User: The target is the bacterial peptide methionine sulfoxide reductase MsrB: MTEPKQDRKLREKLTPEQYNICWNKGTEPPFTGKYTDCKEEGIYHCVCCGNPLFDSDTKYNSGSGWPSFWDVFSADSLIQSEDSSHGMRRVEVTCKSCHAHLGHVFEDGPEPTGLRYCINSAALELKKK
The starting nanobody, numbered sequentially like the target, is: EVQLVESGGGLVQTGGSLRLSCTASGSISSFYFIGWYRQVPGTQYELVAGITGDGSIVYEDSVKGRFTISRDNAKNTLYLQMNSLKPEDTGMYYCAGGRGPFDKPSWGQGTQVTVSS

The predicted pose of the binder on its target:
């Protein structure tokens, strides 16, 4: 099998885990990601393209086992789409800039939004303030 | 909500073996992810071993070659065979899993594993 040249560059930039999560819609196991319990301040960016996605100020401990945020960084951060691939209706979130898979959004989050953006650590890169 | 019940913990000497079982109240094959976690005192849960719905298996590095995860879908039971046990394997072992990506996991009550020198 011959990979496209663009796919080869992405594989060289990304670990196999990061590539699988972002481009094959993978989900890391709960409680294994480097940002699950991270409390450092900063802006979480898309690991693939650098688009800013979440401010650490909106990060909270959801008990889910994944990094969780109650709001996005900006209107340019994410695209939402319906996903029924795992036997339930869910809302996938992807990077608005590069369309990498990030995670899902749920309505069981805290005030003020009521939202839980549950995101693969492997799709994120924290840039400290 | 699916209930998970662990069994098989106990006291064992270094080098010994234990087999943990986790029985689910519903179909174990419907889990997107199910696995064994252990809690080291004063820390968060640590994934020991897990199985995704596609059958992929993951192990923590320190247990590779010593522990084996398996499941029996007909009995709705997840197993953890633990061989060559060490004192650092001591902890409360939990079965946990969710039915879909990013679902908050259902947790069992845990079973204590104690490895004496």
């Amino acid at each position: 099998m011959t990979e496209p040249k663009q796919d080869r560059k992405l594989r060289e930039k990304l670990t196999p885990e990061q590539y699988n999560i972002c481009w094959n819609k993978g989900t890391e196991p709960p409680f294994t990601g480097k940002y699950t319990d991270c409390k450092e301040e900063g802006i979480y960016h898309c690991v693939c393209c650098g688009n800013p996605l979440f401010d650490s100020d909106t990060k909270y401990n959801s008990g889910s086992g994944w990094p969780s945020f109650w709001d996005v960084f900006s209107a340019d951060s994410l695209i939402q789409s319906e996903d029924s691939s795992h036997g339930m209706r869910r809302v996938e979130v992807t990077c608005k800039s590069c369309h990498a898979h990030l995670g899902h959004v749920f309505e069981d989050g805290p005030e003020p939004t009521g939202l839980r953006y549950c995101i693969n650590s492997a799709a994120l890169e924290l840039k400290k303030k | 909500e699916v209930q998970l019940v662990e069994s098989g913990g106990g006291l064992v000497q270094t080098g010994g073996s234990l087999r943990l079982s986790c029985t689910a109240s519903g179909s174990i094959s419907s889990f997107y992810f199910i696995g064994w976690y252990r809690q080291v005192p004063g820390t968060q849960y640590e994934l020991v071993a897990g199985i995704t719905g596609d059958g992929s298996i993951v192990y923590e590095d320190s247990v590779k070659g010593r522990f084996t995860i398996s499941r029996d879908n007909a009995k709705n039971t997840l197993y953890l065979q633990m061989n060559s046990l060490k004192p650092e394997d001591t902890g409360m072992y939990y079965c946990a899993g969710g039915r879909g990506p990013f679902d908050k996991p259902s947790w069992g009550q845990g079973t204590q594993v104690t490895v004496s020198s």

Reply: All structures and outcomes here, including every statement about binding, are computed rather than measured.

User: What does F102Y do in the nanobody's CDR3?

Reply: It is strongly disfavored by the calculation. The original F102 nestles among the target's T27, W66, G103, H104, F106, C118, I119 and N120, and its backbone hydrogen-bonds to R116. Tyrosine yields no reliable pose, so one can only infer that this largely nonpolar pocket accommodates the extra hydroxyl poorly.

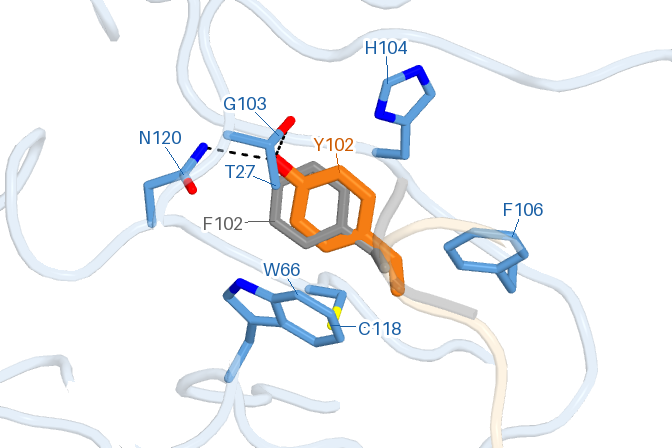
F102Y is shown near target W66, H104 and F106, with the old side chain gray, the new one orange and target residues blue. Dashes in these pictures mark polar contacts in a single prediction; the text counts only contacts that most of the models share.

User: And D103H, next door?

Reply: The mutant ranks far worse. D103 forms a salt bridge with target R90, whereas histidine rests against target F106. The nanobody also loses P101's backbone hydrogen bond to R90 and Y32's contacts with target T27 and H86. The damage may reflect this wider disturbance more than the missing charge alone.

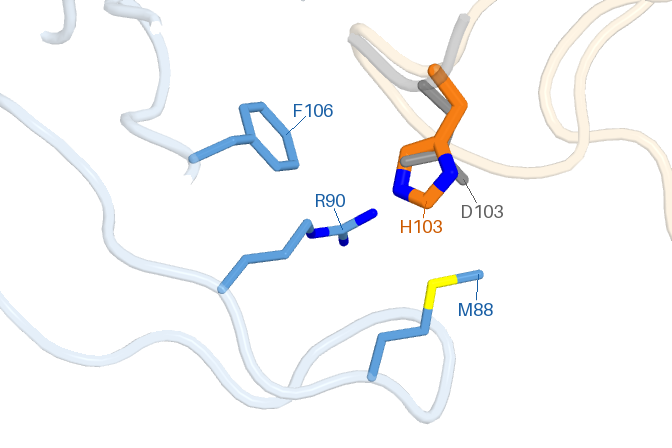
D103H is shown with target M88, R90 and F106.

User: What about R99Q+F102L+P105K, all in CDR3?

Reply: Predicted affinity falls sharply. Beforehand, R99 has no stable contact, F102 fills its pocket and P105 touches target S64. The mutant cannot be placed with confidence. Losing the aromatic ring is a plausible cause, but the swaps cannot be separated.

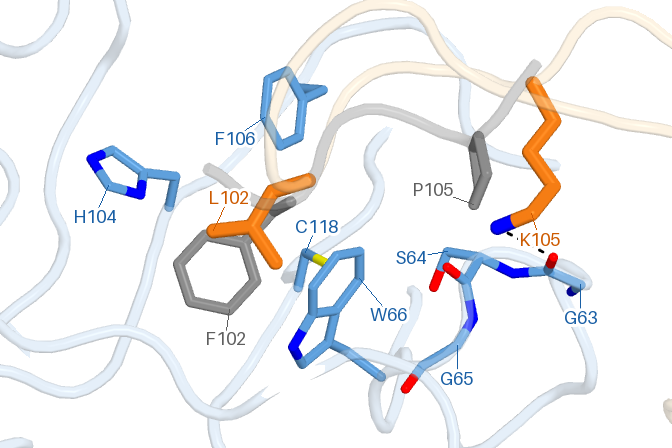
F102L and P105K are shown near target S64, W66 and F106.

User: How does Y32W fare in CDR1?

Reply: It ranks about level, and the starting sequence stays. Y32 hydrogen-bonds to target T27 and touches H86. Tryptophan keeps touching T27 and reaches W66, apparently an even trade of a polar contact for aromatic packing.

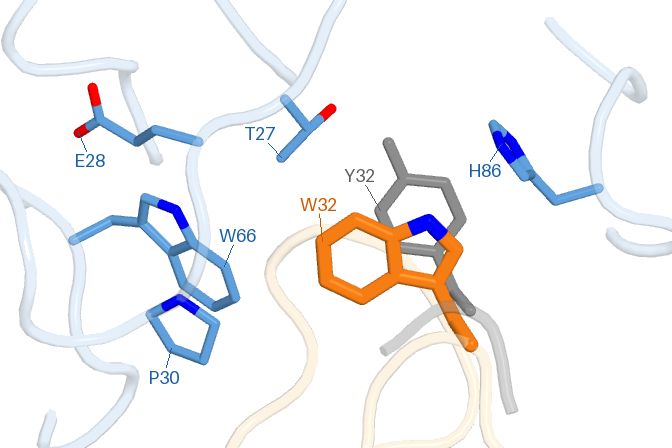
Y32W is shown with target T27, W66 and H86.

User: What happens with T52Y in CDR2?

Reply: The modelled interaction gets stronger, making this the best design so far. Threonine has no lasting contact, while tyrosine lies against target P29 and hydrogen-bonds to the backbone of T27. Its longer reach probably explains the gain, even though the nanobody's Y32 loses its own hydrogen bond to T27.

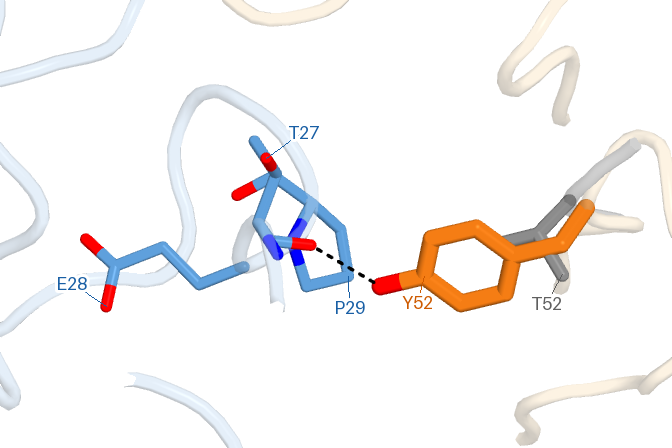
T52Y is shown beside target T27, E28 and P29.

User: With Y52 in place, what does P101W do in CDR3?

Reply: It ranks far lower. Tryptophan keeps proline's contact with target T27 and backbone hydrogen bond to R90, and adds W66. Nanobody K104 and P105 also gain contacts, but framework Y37 loses its packing against target P30 and F31, and Y45 leaves F31. The bulky ring may shift the nanobody at the framework's expense.

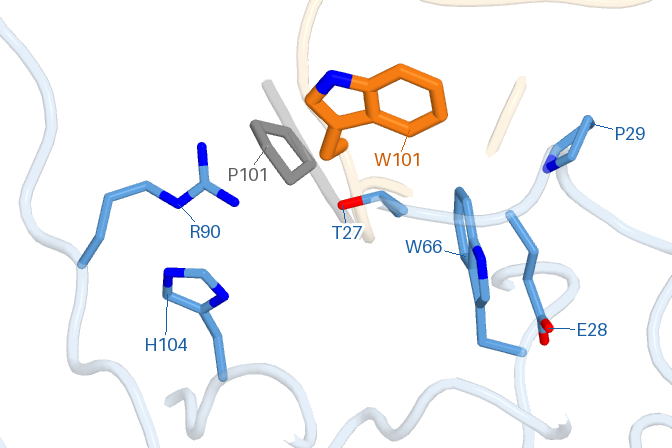
P101W is shown with target T27, W66 and R90.

User: And Y52L?

Reply: Predicted affinity falls relative to the tyrosine version. Leucine still touches target P29 but has no hydroxyl to bond with T27's backbone, and a new contact between nanobody P101 and target H104 does not compensate. Nonpolar contact alone seems to offer less here, so Y52 stays.

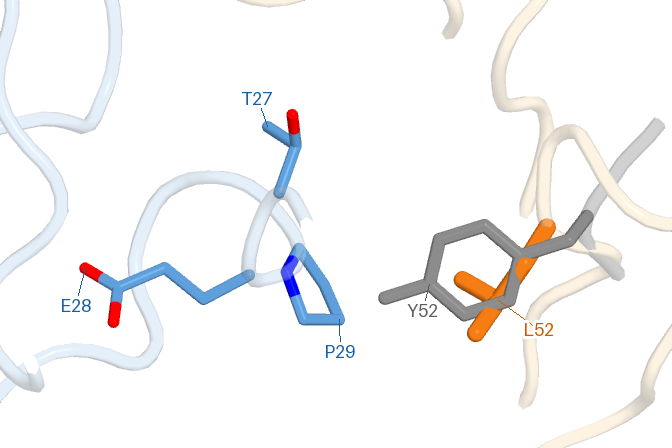
Y52L is shown beside target T27, E28 and P29.

User: What about S56I+G98W+K104L, spanning CDR2 and CDR3?

Reply: This mutant ranks higher and becomes the best design so far, with all its swaps carried forward. Where glycine made no stable contact, W98 meets target P30, F31 and W66 and hydrogen-bonds to the backbone of S64. L104 keeps lysine's contacts with target S64 and R116 without putting a positive charge beside that arginine. Position 56 stays out of contact, while nanobody F33, Y37 and L47 lose some packing on target P29 or P30. Added aromatic contact and reduced repulsion are both plausible contributors, though neither is isolated.

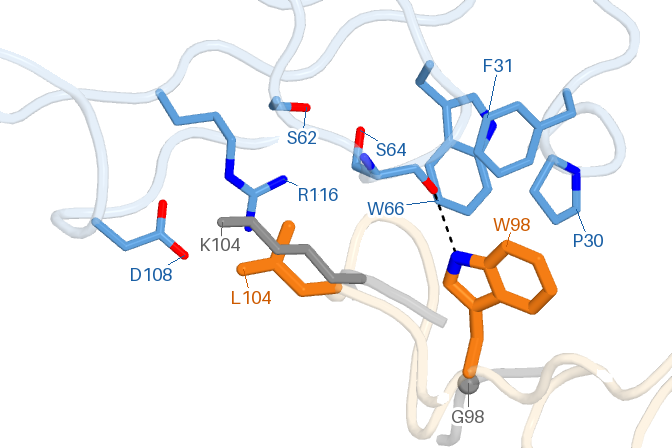
G98W and K104L are shown with target P30, F31, S64, W66 and R116.

User: Does I57T in CDR2 change anything?

Reply: The ranking is essentially unchanged. Neither side chain makes a lasting contact with the target, which probably explains the indifference. I57 is retained.

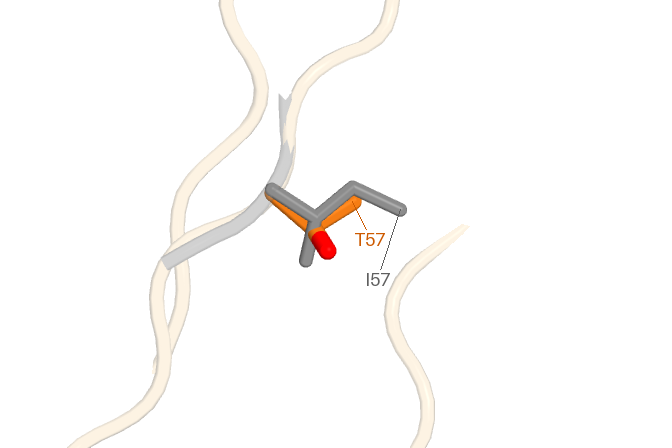
I57T is shown with no target residue close enough to draw.

User: How about W98A+G100D+F102M in CDR3?

Reply: The modelled interaction gets weaker. Alanine gives up W98's packing and hydrogen bond, merely brushing target W66. D100 grazes target H86, M88 and R90, where glycine only grazed R90. Methionine keeps F102's contacts except target H104. Nanobody Y32 and F33 regain contacts, but losing the aromatic rings may outweigh that.

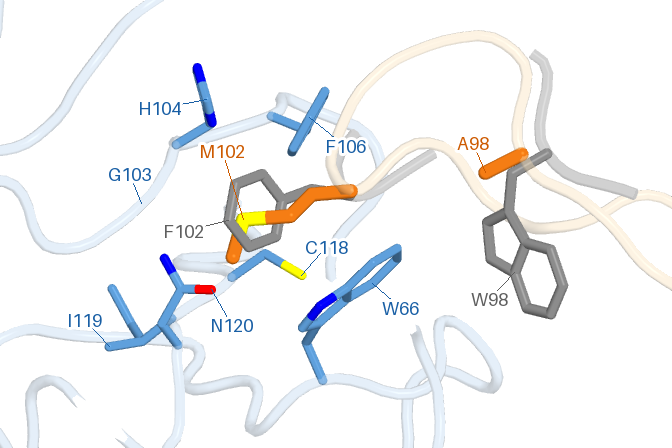
W98A and F102M are shown near target W66, H104 and F106.

User: What comes of Y52K+F102K+D103F?

Reply: It is heavily disfavored by the calculation, with no dependable pose. In the best design so far, Y52 now only skims target T27 to P29, F102 fills the pocket and D103 pairs with target R90. Burying lysine's charge in that pocket would probably be costly, but its share of the loss is unknown.

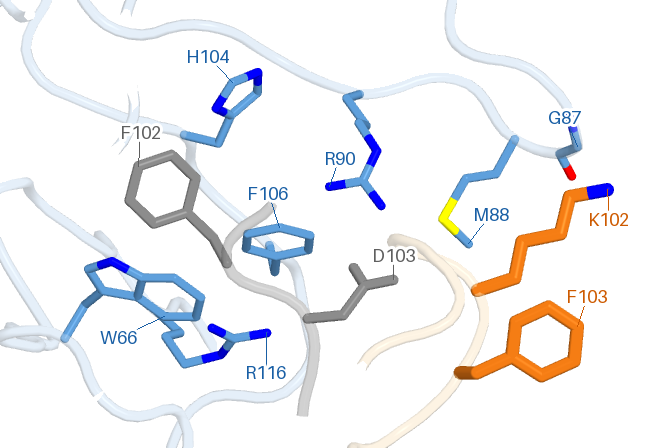
F102K and D103F are laid onto the earlier design's pose, near target W66, R90 and F106.

User: And Y32W+P101T+F102I?

Reply: This one ranks much worse. W32 touches target T27, P30 and W66, where tyrosine only brushed T27. T101 keeps proline's contacts and adds a hydrogen bond to target R90. Isoleucine, however, loses F102's contacts with target G103, H104, F106, I119 and N120. Since Y32W alone was neutral earlier, suspicion falls on an underfilled pocket or the loss of proline's rigidity.

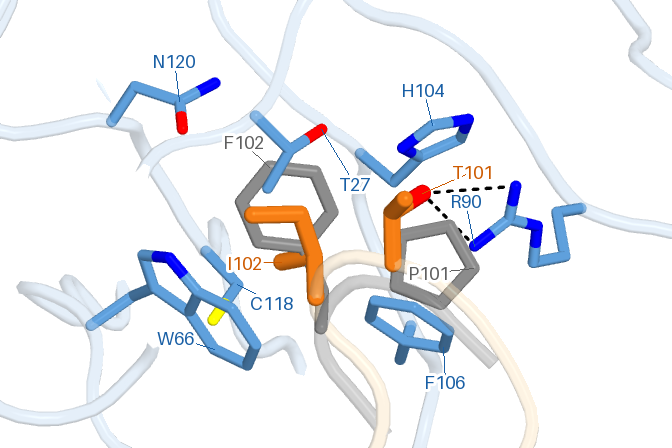
P101T and F102I are shown near target T27, W66, R90 and F106.

User: What does G100Y do in CDR3?

Reply: Predicted affinity holds about steady, so G100 stays. Glycine hardly reaches target R90, while tyrosine lies against H86, M88, R90 and F106. The nanobody's D103 loses its salt bridge to R90, so the gain and loss may cancel.

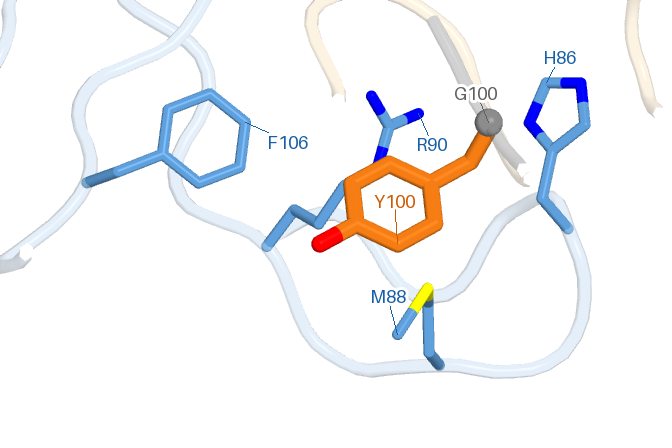
G100Y is shown with target H86, M88, R90 and F106.

User: What about G100R+F102Y+P105D?

Reply: The modelled interaction gets much weaker. R100 reaches target H86 and M88. Y102 occupies the pocket and hydrogen-bonds to target T27 and N120, but loses I119. D105 gives up proline's contact with target S64, only grazing F31 and G63. Nanobody L104 leaves target R116, while Y32 and F33 gain contacts. F102Y alone was already strongly disfavored, so it is a likely contributor despite the new hydrogen bonds.

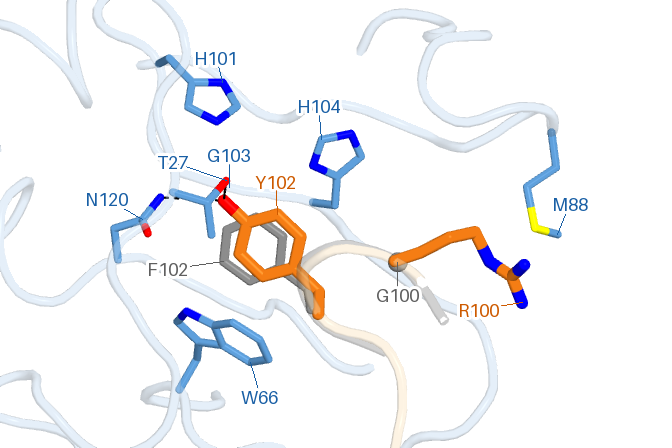
G100R and F102Y are shown near target T27, W66, M88 and N120.

User: How does Y52G+D103E+P105L compare?

Reply: It ranks far lower. Glutamate preserves the salt bridge to target R90 and adds M88 and F106, but G52 and L105 make no stable contact where their predecessors touched the target. Nanobody L104 loses target S64 and R116, and F102 loses I119, although F33 and R99 gain contacts. CDR3 may sit less well, and keeping the salt bridge does not rescue it.

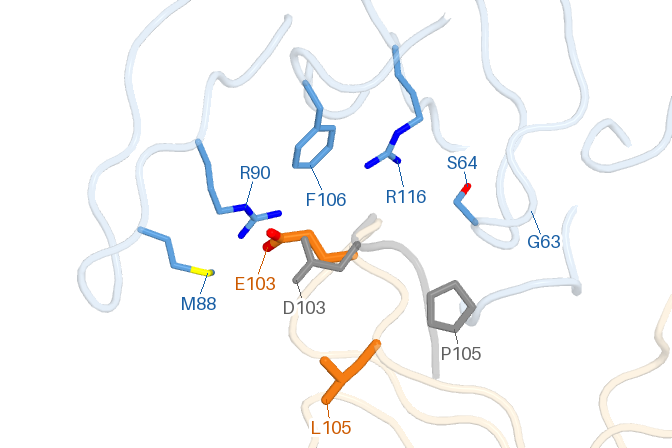
D103E and P105L are shown near target S64, M88, R90 and F106.

User: And W98H+G100Q+D103S?

Reply: It ranks about the same and is not carried forward. H98 keeps tryptophan's contacts with target P30, W66 and the S64 backbone, but misses F31. Q100 newly touches target H86 and M88 and hydrogen-bonds to H86's backbone. S103 forfeits the R90 salt bridge, nanobody Y37 loses its hydrogen bond to target P30, and L104 leaves R116. Glutamine's contacts may offset these losses, and the salt bridge appears dispensable in this combination.

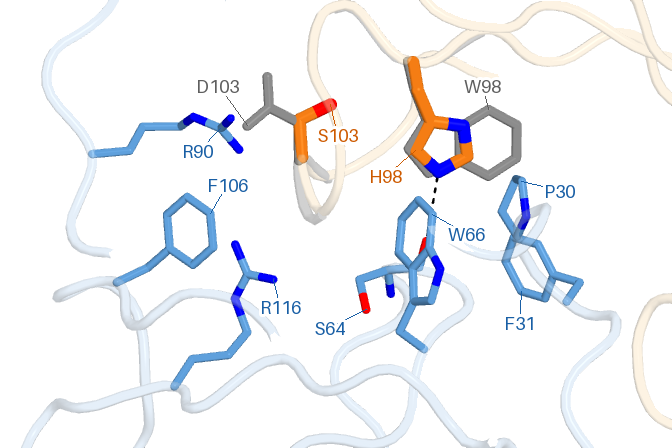
W98H and D103S are shown near target P30, S64, W66 and R90.

User: What happens with P101I+F102P+L104P?

Reply: Predicted affinity falls steeply, and no trustworthy pose emerges. The swaps replace the residues that meet target T27 and R90, fill the pocket, and touch S64 and R116. Proline at 102 lacks both an aromatic ring and a backbone NH, and moving prolines around could reshape CDR3, though the cause remains an inference.

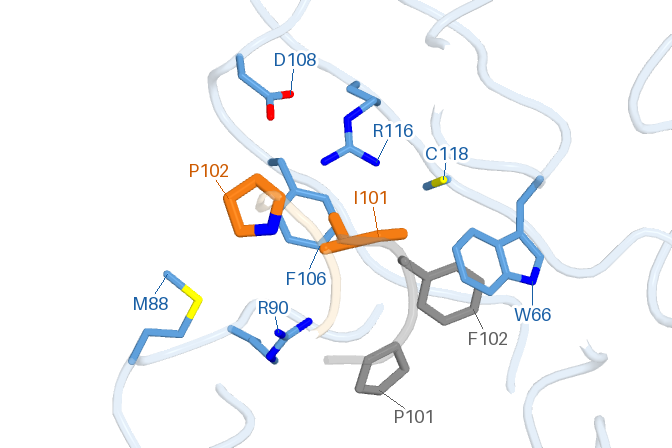
P101I and F102P are laid onto the earlier design's pose, near target W66, R90 and R116.

User: Which design is best overall, and what does this target want?

Reply: The best carries T52Y+S56I+G98W+K104L. It ranks far better than the start and has a confidently predicted interface: EVQLVESGGGLVQTGGSLRLSCTASGSISSFYFIGWYRQVPGTQYELVAGIYGDGIIVYEDSVKGRFTISRDNAKNTLYLQMNSLKPEDTGMYYCAGWRGPFDLPSWGQGTQVTVSS

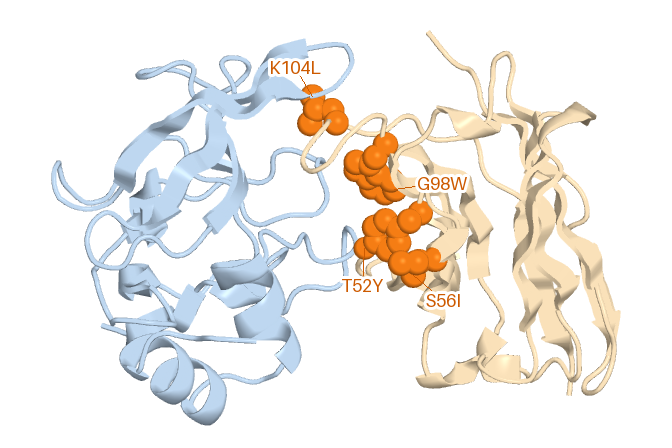
The final complex is shown with the target pale blue, the nanobody pale orange and the changed side chains as orange spheres.

The predictions favor an interface centered on CDR3, with phenylalanine at 102 in the pocket formed by target W66 and strand residues including H104, F106 and C118. Every mutant replacing it ranks lower, although only tyrosine is tried alone. They also favor a ring at 98 that meets target P30 and W66 and hydrogen-bonds to the S64 backbone, tryptophan or possibly histidine. Uncharged leucine at 104 appears to suit the neighborhood of target R116.

Proline is the preferred residue at 101 and, on less direct evidence, at 105. Aspartate at 103 pairs with target R90, though that bridge can be lost without penalty when position 100 gains contacts. Tyrosine at 52 ranks above threonine and leucine, even though its contact is faint in the final model. Nanobody F33 and framework Y37, Y45, L47 and W107 cover the target's P30 to T32 loop, while Q44 touches target D37. Positions 32, 57 and 100 tolerate some change.

The calculations argue against replacing F102, putting tryptophan at 101 or histidine at 103, and adding contacts at the cost of the framework's hold on that loop.